Biochemist: The nanobody covers a patch of strands and adjoining loops on primosomal replication protein N from Betaproteobacteria.

The target sequence is MSRNTVVLSGTLIAREDLRHTPAGMPALNFRIGHASEQVEAGRPRSVTLEIDGVALGEVAEKLSRTPMQGEYSFQGFLALRSRQSRLPVMHVNSFELNRG

The starting nanobody, numbered sequentially rather than by an antibody scheme, is QVKLQQSGGGLVQPGGSLRLSCAASESIEGVILYGWYRQAPGNQRELVATISGTGFLNYADSVKGRFTISRDNAKNTVYLQMNNLEPGDTAVYYCNLLLFKLGKKVQTYWGQGTQVTVSS

Backbone model:
């Protein structure tokens, strides 16, 4: 069985208003900003990235009320924005506050 | 410790313009987000505009088309150009900086606040 699981620490750098699908499912589009230091091939490397996120259901509702200045651990999977896009979007299915 | 020094506020007539500035006390690496927020008496502080480290822009609906956030990295400064000001824009404006420091959590800094008053 193929795996597609991503864990990413970051901040909410942008967030749209909470919306609902025609079926009544809450939906939220947002953007995650990430920065860290990693080791790659034995060498330290600073990493920054920004990625669009989407959440559905209860997670969307919770993220719509979540403070933007906090740092969170996001968990979910990657998919293309659409069949015609080459841009990945992180589909967030859970998150928690990073304590530090 | 990074300090954010704000300037550029004041009293202006409706339809007027102001430019707010927010200068960081030192060269900033690891910027995640610059932001402008505002708070009117009796209200919660609300987001006005943000610009990310890669230049992604976000504006509150109430200011879209009238306000422009920008940055000058050489001066470690972020700006808010406010055009066509309305009485509803009256508030204390705060700049905000989120940055990453090596070996630490994301750090958050706030400016001291700048009063903007729009009245005839």
């Amino acid at each position: 069985m193929s795996r597609n699981t991503v864990v990413l620490s970051g901040t909410l750098i942008a967030r749209e208003d909470l919306r609902h699908t025609p079926a009544g499912m809450p939906a939220l589009n947002f953007r995650i900003g990430h920065a860290s230091e990693q080791v790659e091939a034995g060498r330290p490397r600073s990493v920054t990235l920004e990625i669009d996120g989407v959440a559905l259901g209860e997670v969307a509702e919770k993220l719509s009320r979540t403070p933007m200045q906090g740092e969170y651990s996001f968990q979910g999977f990657l998919a293309l924005r659409s069949r015609q896009s080459r841009l990945p979007v992180m589909h967030v299915n859970s998150f928690e506050l990073n304590r530090g | 410790q990074v300090k954010l020094q704000q300037s550029g506020g004041g009293l202006v007539q409706p339809g007027g313009s102001l430019r707010l500035s927010c200068a960081a006390s030192e060269s900033i690496e690891g910027v995640i987000l610059y932001g402008w927020y505002r708070q009117a008496p009796g209200n919660q502080r609300e987001l006005v505009a943000t610009i990310s480290g890669t230049g992604f822009l976000n504006y509150a609906d109430s200011v879209k088309g009238r306000f422009t956030i920008s940055r000058d990295n050489a001066k470690n400064t972020v700006y808010l150009q406010m055009n066509n000001l309305e009485p509803g824009d009256t508030a204390v404006y705060y700049c905000n900086l989120l940055l990453f420091k090596l070996g630490k959590k994301v750090q958050t800094y706030w400016g001291q606040g700048t009063q903007v008053t729009v009245s005839s």

Structural biologist: That surface mixes nonpolar side chains, such as the target's Ile13 and Ala14, with charged ones, including its Arg31, Glu37 and Glu50. All the structures are computed, so every binding effect is a prediction.

Biochemist: Taking the best design so far as the baseline, is L102F in CDR3 an improvement?

Structural biologist: No, it's predicted to be on par, so the baseline stays. Phenylalanine rests against the target's Glu37 as leucine does, and neither complements its charge.

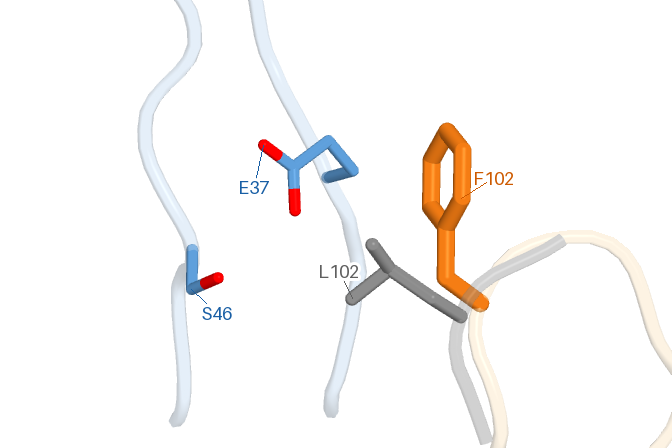
L102F beside target Glu37 and Ser46, with the old side chain gray, the new one orange and target residues blue. Dashes in these pictures mark polar contacts in a single prediction; the text follows the consensus of the predictions, so the two can differ.

Biochemist: Which way does I32N with L102I shift affinity?

Structural biologist: Sharply downward, in the prediction. The binder's Ile32, in CDR1, grazes target Thr11 and Ile13, while its Leu102 meets Glu37. The variant has no reliable placement, and either replacement could be responsible.

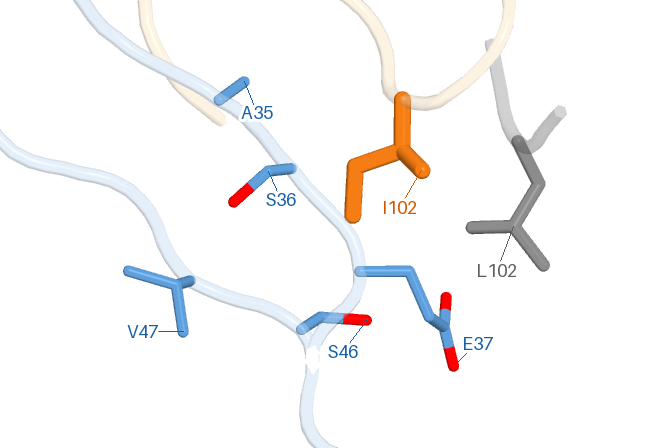
L102I near target Ser36, Glu37 and Ser46.

Biochemist: How does F100I with V106P, both in CDR3, compare with the baseline?

Structural biologist: It's predicted to fall short. The binder's Phe100 lies on target Ala35 and Ser36, and its Val106 on Glu71. Losing the ring or constraining the backbone with proline might hurt, but the variant's position is too uncertain to tell.

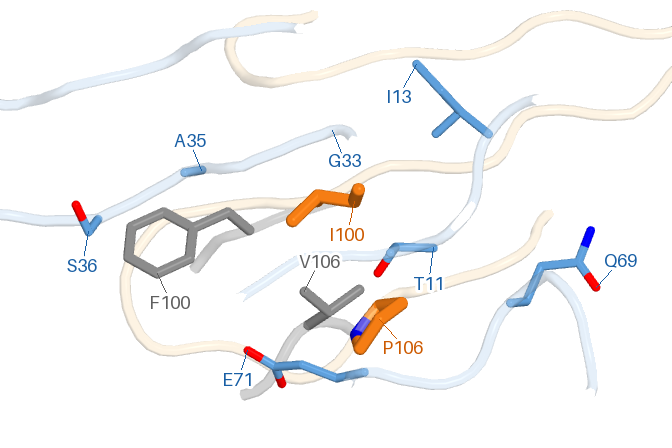
F100I and V106P with target Ala35, Ser36 and Glu71.

Biochemist: Does L102R give better affinity?

Structural biologist: Yes, better predicted affinity, and it becomes the baseline. Like leucine, arginine lies against the target's Glu37. The contact looks unchanged, but a positive charge beside that carboxylate plausibly explains the gain.

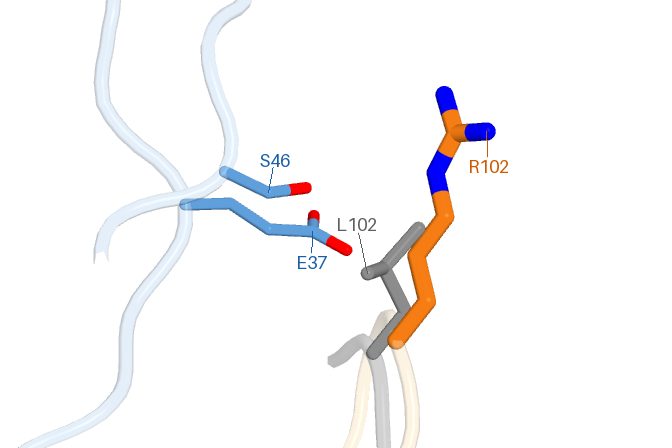
L102R beside target Glu37 and Ser46.

Biochemist: Is F100L an improvement?

Structural biologist: No, it's a large predicted step backward. Phenylalanine now spans target Ala35, Ser36 and Glu37, whereas the leucine variant finds no dependable fit. This stretch of strand seems to need a broad, flat side chain.

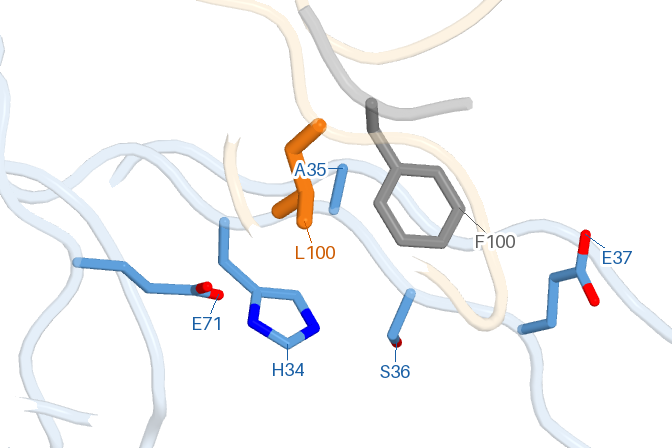
F100L, overlaid on the earlier design's pose, near target Ala35, Ser36 and Glu37.

Biochemist: In which direction does F56W, in CDR2, move affinity?

Structural biologist: Downward; modelled affinity drops. Both rings sit on target Ala14 and Arg31, but the binder's Asn58 loses contact with Ala14, and its Val106 with Thr11. The larger ring may nudge the nanobody out of place.

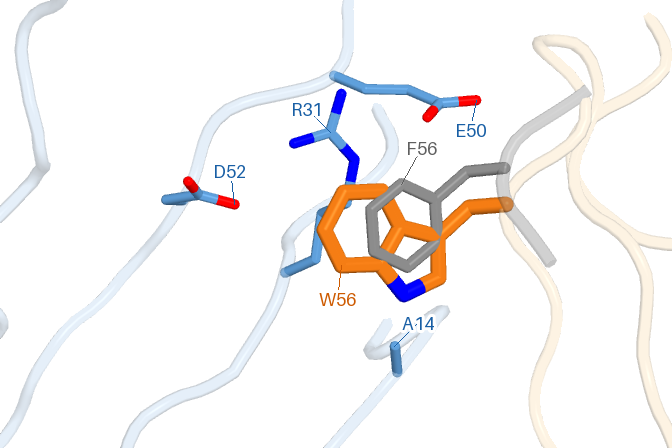
F56W against target Ala14 and Arg31.

Biochemist: How does F56E with G103T compare?

Structural biologist: It falls far short in the prediction, with no trustworthy binding position. Glutamate could pair with target Arg31, but it removes the ring covering that residue and Ala14. The binder's Gly103 makes no lasting contact, though threonine might restrict CDR3, so the cause remains open.

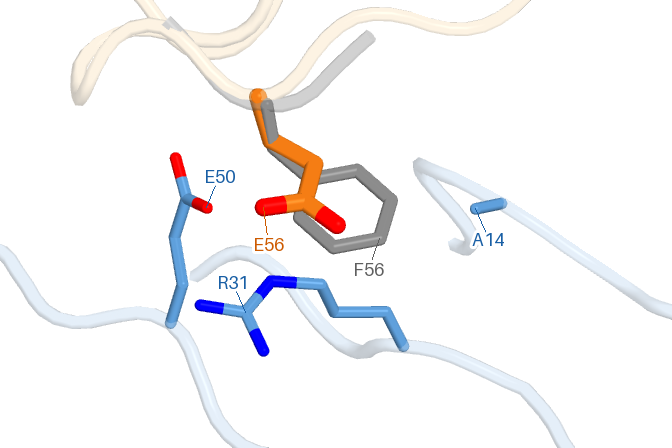
F56E near target Ala14 and Arg31.

Biochemist: Does L33Y in CDR1, with T54Q in CDR2, give better affinity?

Structural biologist: No, poorer predicted affinity. Tyrosine keeps leucine's contact with target Ile13. Glutamine keeps threonine's packing and backbone hydrogen bond to target Glu50, but loses the side-chain bond. That loss may matter, as may tyrosine's bulk.

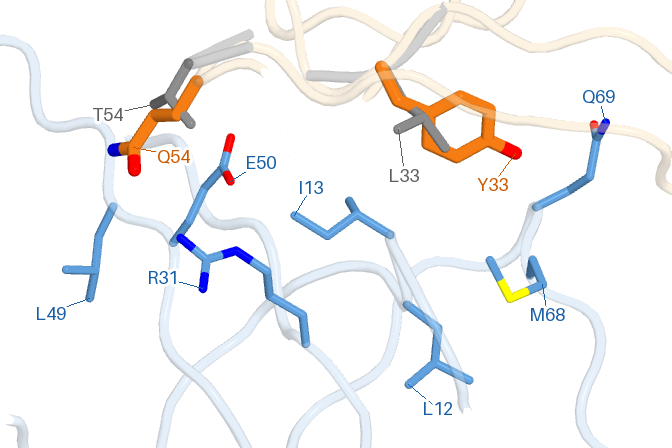
L33Y and T54Q with target Ile13 and Glu50.

Biochemist: Is F100W an improvement?

Structural biologist: Yes, a predicted improvement, and it's carried forward. Tryptophan covers target Ala35, Ser36 and Glu37 as phenylalanine does, and adds a hydrogen bond to the Ala35 backbone. Its wider ring and NH donor probably suit this exposed strand.

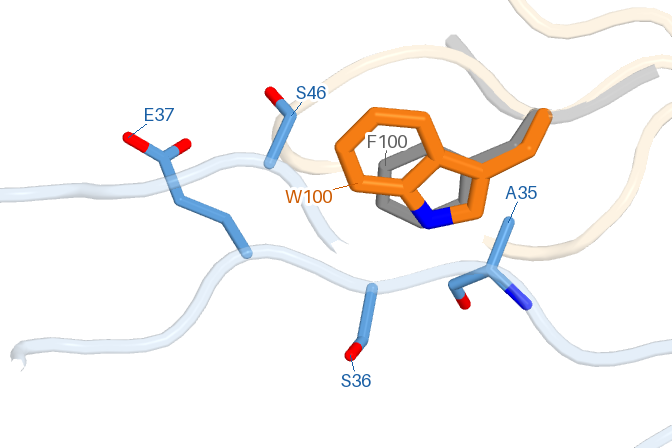
F100W over target Ala35, Ser36 and Glu37.

Biochemist: Which way does L33H with K105M take affinity?

Structural biologist: Downward, by the prediction. Histidine stays on target Ile13 and bonds to its backbone, while methionine in CDR3 touches target Arg99 instead of lysine's partner, Gly100. Other contacts form, but the binder's Thr54 and Trp100 lose their bonds involving backbone, to Glu50 and Ala35 respectively. The new bonds apparently don't compensate.

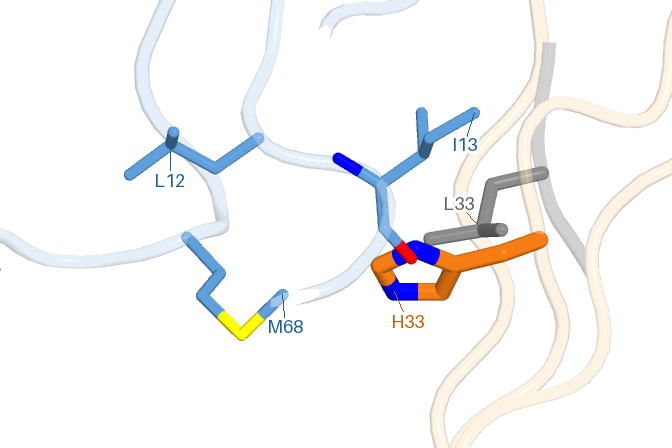
L33H beside target Leu12, Ile13 and Met68.

Biochemist: How does L33I with T54V compare?

Structural biologist: It's expected to fall far short, and has no convincing placement. Valine resembles threonine but lacks the hydroxyl that bonds to target Glu50. That's a plausible cause, though isoleucine may also fit target Ile13 less well than leucine.

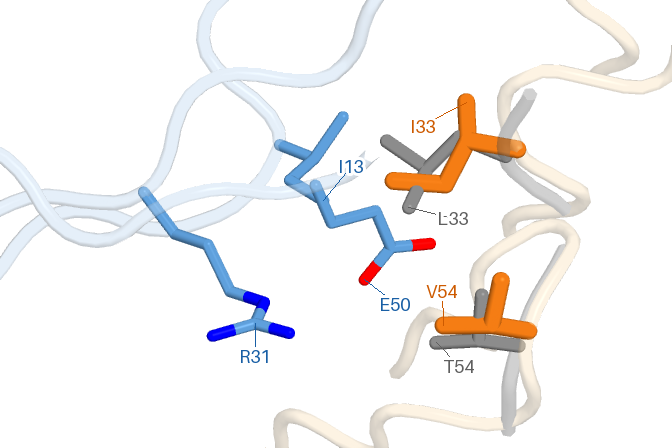
L33I and T54V near target Ile13 and Glu50.

Biochemist: Does L98Y, in CDR3, give better affinity?

Structural biologist: No, poorer computed affinity. Leucine touches target Gln69; tyrosine also reaches Thr11 and bonds to the Gln69 backbone. However, the binder's Leu47 leaves target Met68, and its Trp100 loses the Ala35 bond, suggesting that the ring disturbs the wider fit.

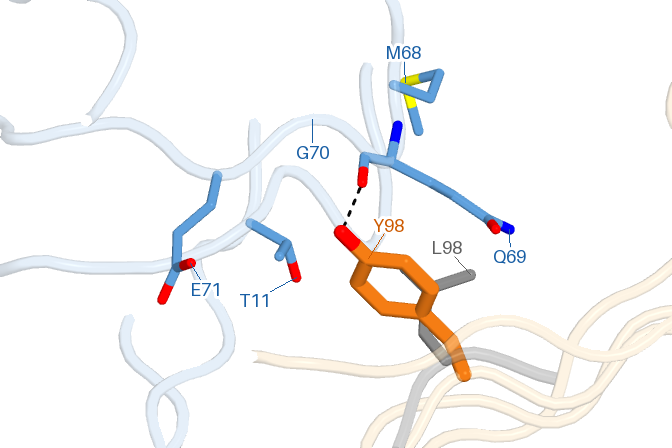
L98Y beside target Thr11, Met68 and Gln69.

Biochemist: Is L33V with K105R an improvement?

Structural biologist: Yes, a predicted improvement, and both join the baseline. The smaller valine still meets target Ile13, and the binder's Thr50 gains a bond to that residue's backbone, although Trp100 loses its Ala35 bond. Where lysine rests on target Gly100, arginine only brushes Glu71, Arg99 and Gly100. Neither replacement can be credited alone.

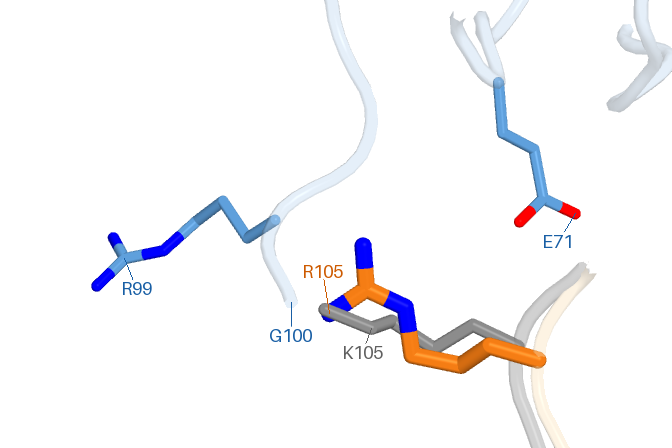
K105R near target Glu71, Arg99 and Gly100.

Biochemist: How does T54K with L98Y shift affinity?

Structural biologist: Steeply downward, in the model. Lysine touches target Leu49 and Glu50 and retains the backbone bond, but loses threonine's side-chain bond and forms no salt bridge. Tyrosine keeps leucine's contacts with target Thr11 and Gln69 and adds bonds to the Gln69 and Gly70 backbone. It's already unfavorable alone in an earlier baseline, so both may contribute.

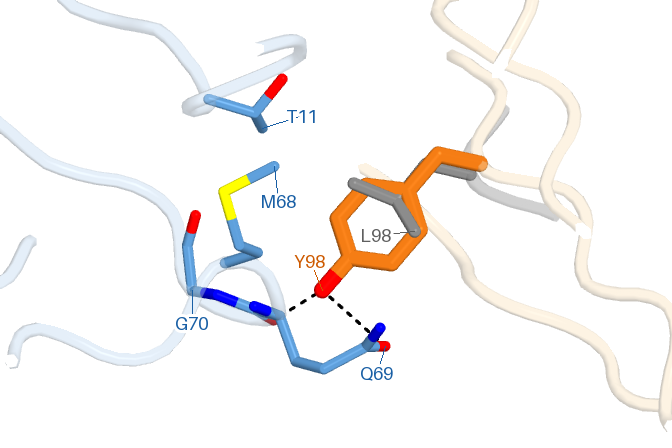
L98Y with target Thr11, Gln69 and Gly70.

Biochemist: How does W100I compare with the baseline?

Structural biologist: It's predicted to fall far short. Without tryptophan across target Ala35, Ser36 and Glu37, no clear binding position emerges. As with leucine, hydrophobicity without a ring seems insufficient.

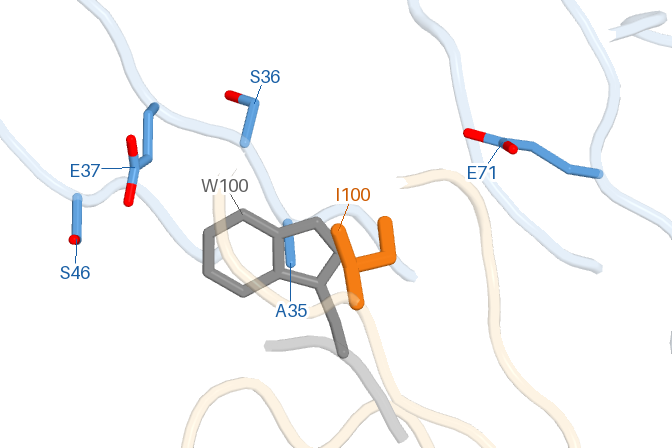
W100I near target Ala35, Ser36 and Glu37.

Biochemist: Does F56K give better affinity?

Structural biologist: No, much poorer predicted affinity. Lysine gives up phenylalanine's contact with target Ala14 and puts a positive charge against Arg31. Lost packing and repulsion probably both count.

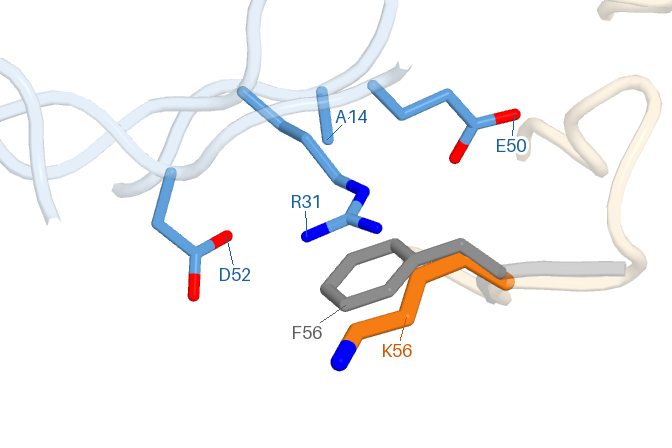
F56K near target Ala14 and Arg31.

Biochemist: Is V33T with R102N an improvement?

Structural biologist: No, a large predicted step backward. The binder's Arg102 forms a salt bridge with target Glu37 in this baseline, while asparagine makes no persistent contact. Threonine keeps valine's contact with target Ile13, but the binder's Thr50 and Asn96 lose bonds to Ile13 and Gln69. Losing the charge pair may be only part of the cost.

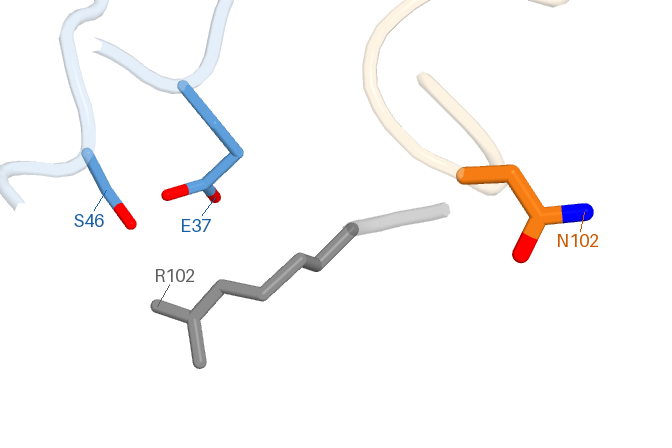
R102N near target Glu37 and Ser46.

Biochemist: Which way does S52R, in CDR2, shift affinity?

Structural biologist: Far downward, by the prediction. Serine hydrogen-bonds to target Glu50, and the arginine variant cannot be placed reliably. Despite its complementary charge, arginine is probably too large here.

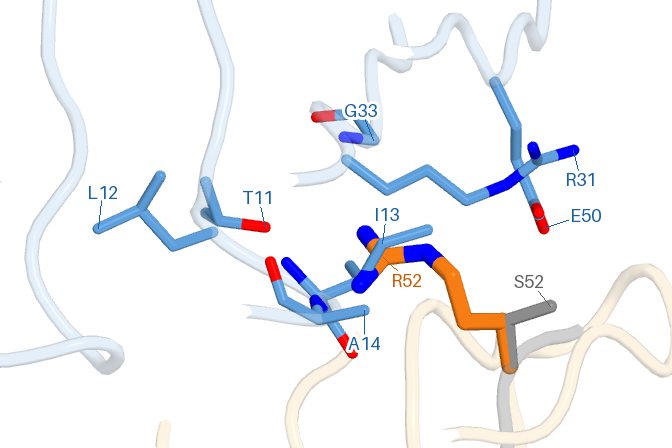
S52R, overlaid on the earlier design's pose, near target Ile13, Arg31 and Glu50.

Biochemist: How does I32L with F56Y compare?

Structural biologist: It's predicted to outperform the baseline, and both are kept. Leucine, like isoleucine, only skims target Thr11, Ile13 and Glu50, now also Ala35. Tyrosine preserves the ring's contacts with target Ala14 and Arg31. Elsewhere, the binder's Asp61 gains contact with target Asp17, and its Arg105 bonds to the Arg99 backbone. The contacts don't reveal which replacement helps.

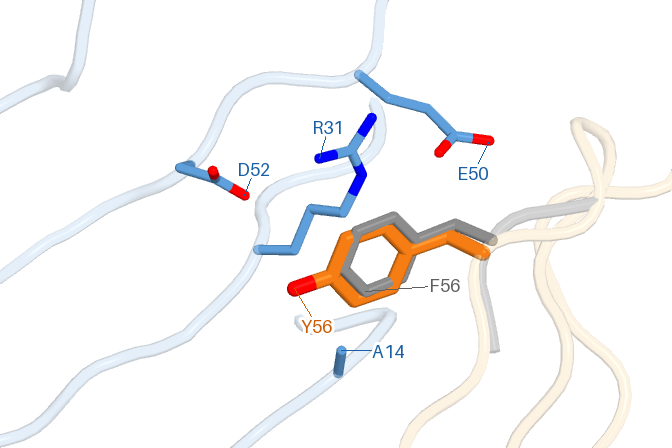
F56Y against target Ala14 and Arg31.

Biochemist: Which design is best overall?

Structural biologist: That one, carrying I32L, L33V, F56Y, F100W, L102R and K105R. It's predicted to bind far better than the start, with a confidently modelled interface.

Its sequence is QVKLQQSGGGLVQPGGSLRLSCAASESIEGVLVYGWYRQAPGNQRELVATISGTGYLNYADSVKGRFTISRDNAKNTVYLQMNNLEPGDTAVYYCNLLLWKRGKRVQTYWGQGTQVTVSS

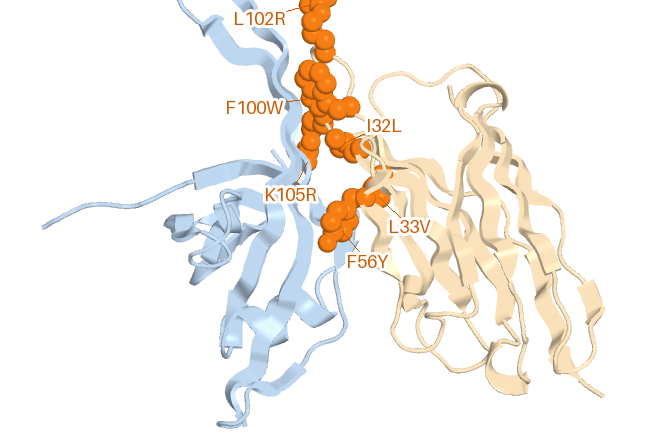
The final complex, with the target pale blue, the binder pale orange and side chains that differ from the start as orange spheres.

Biochemist: So what does this target want from a binder?

Structural biologist: The predictions favor two aromatic anchors: tryptophan at binder position 100, across target Ala35 to Glu37, and tyrosine or phenylalanine at 56, over target Ala14 and Arg31. They favor arginine at binder 102, facing target Glu37, and retain the binder's small hydroxyl residues, Ser52 and Thr54, at target Glu50.

Modest aliphatic side chains appear to suit binder 33, against target Ile13, and binder 98, against target Thr11 and Gln69. The binder's Arg105 ends up in a salt bridge with target Glu71, although its benefit, like those of binder Leu32, Val33 and Tyr56, is never isolated.

On the binder, the predictions argue against aliphatic residues at 100, tryptophan or lysine at 56, arginine at 52 and tyrosine at 98. Every variant lacking the hydroxyl at 54 also fares worse, though always with a second replacement. Extra hydrogen bonds or opposite charges seem to help only where the side chain fits.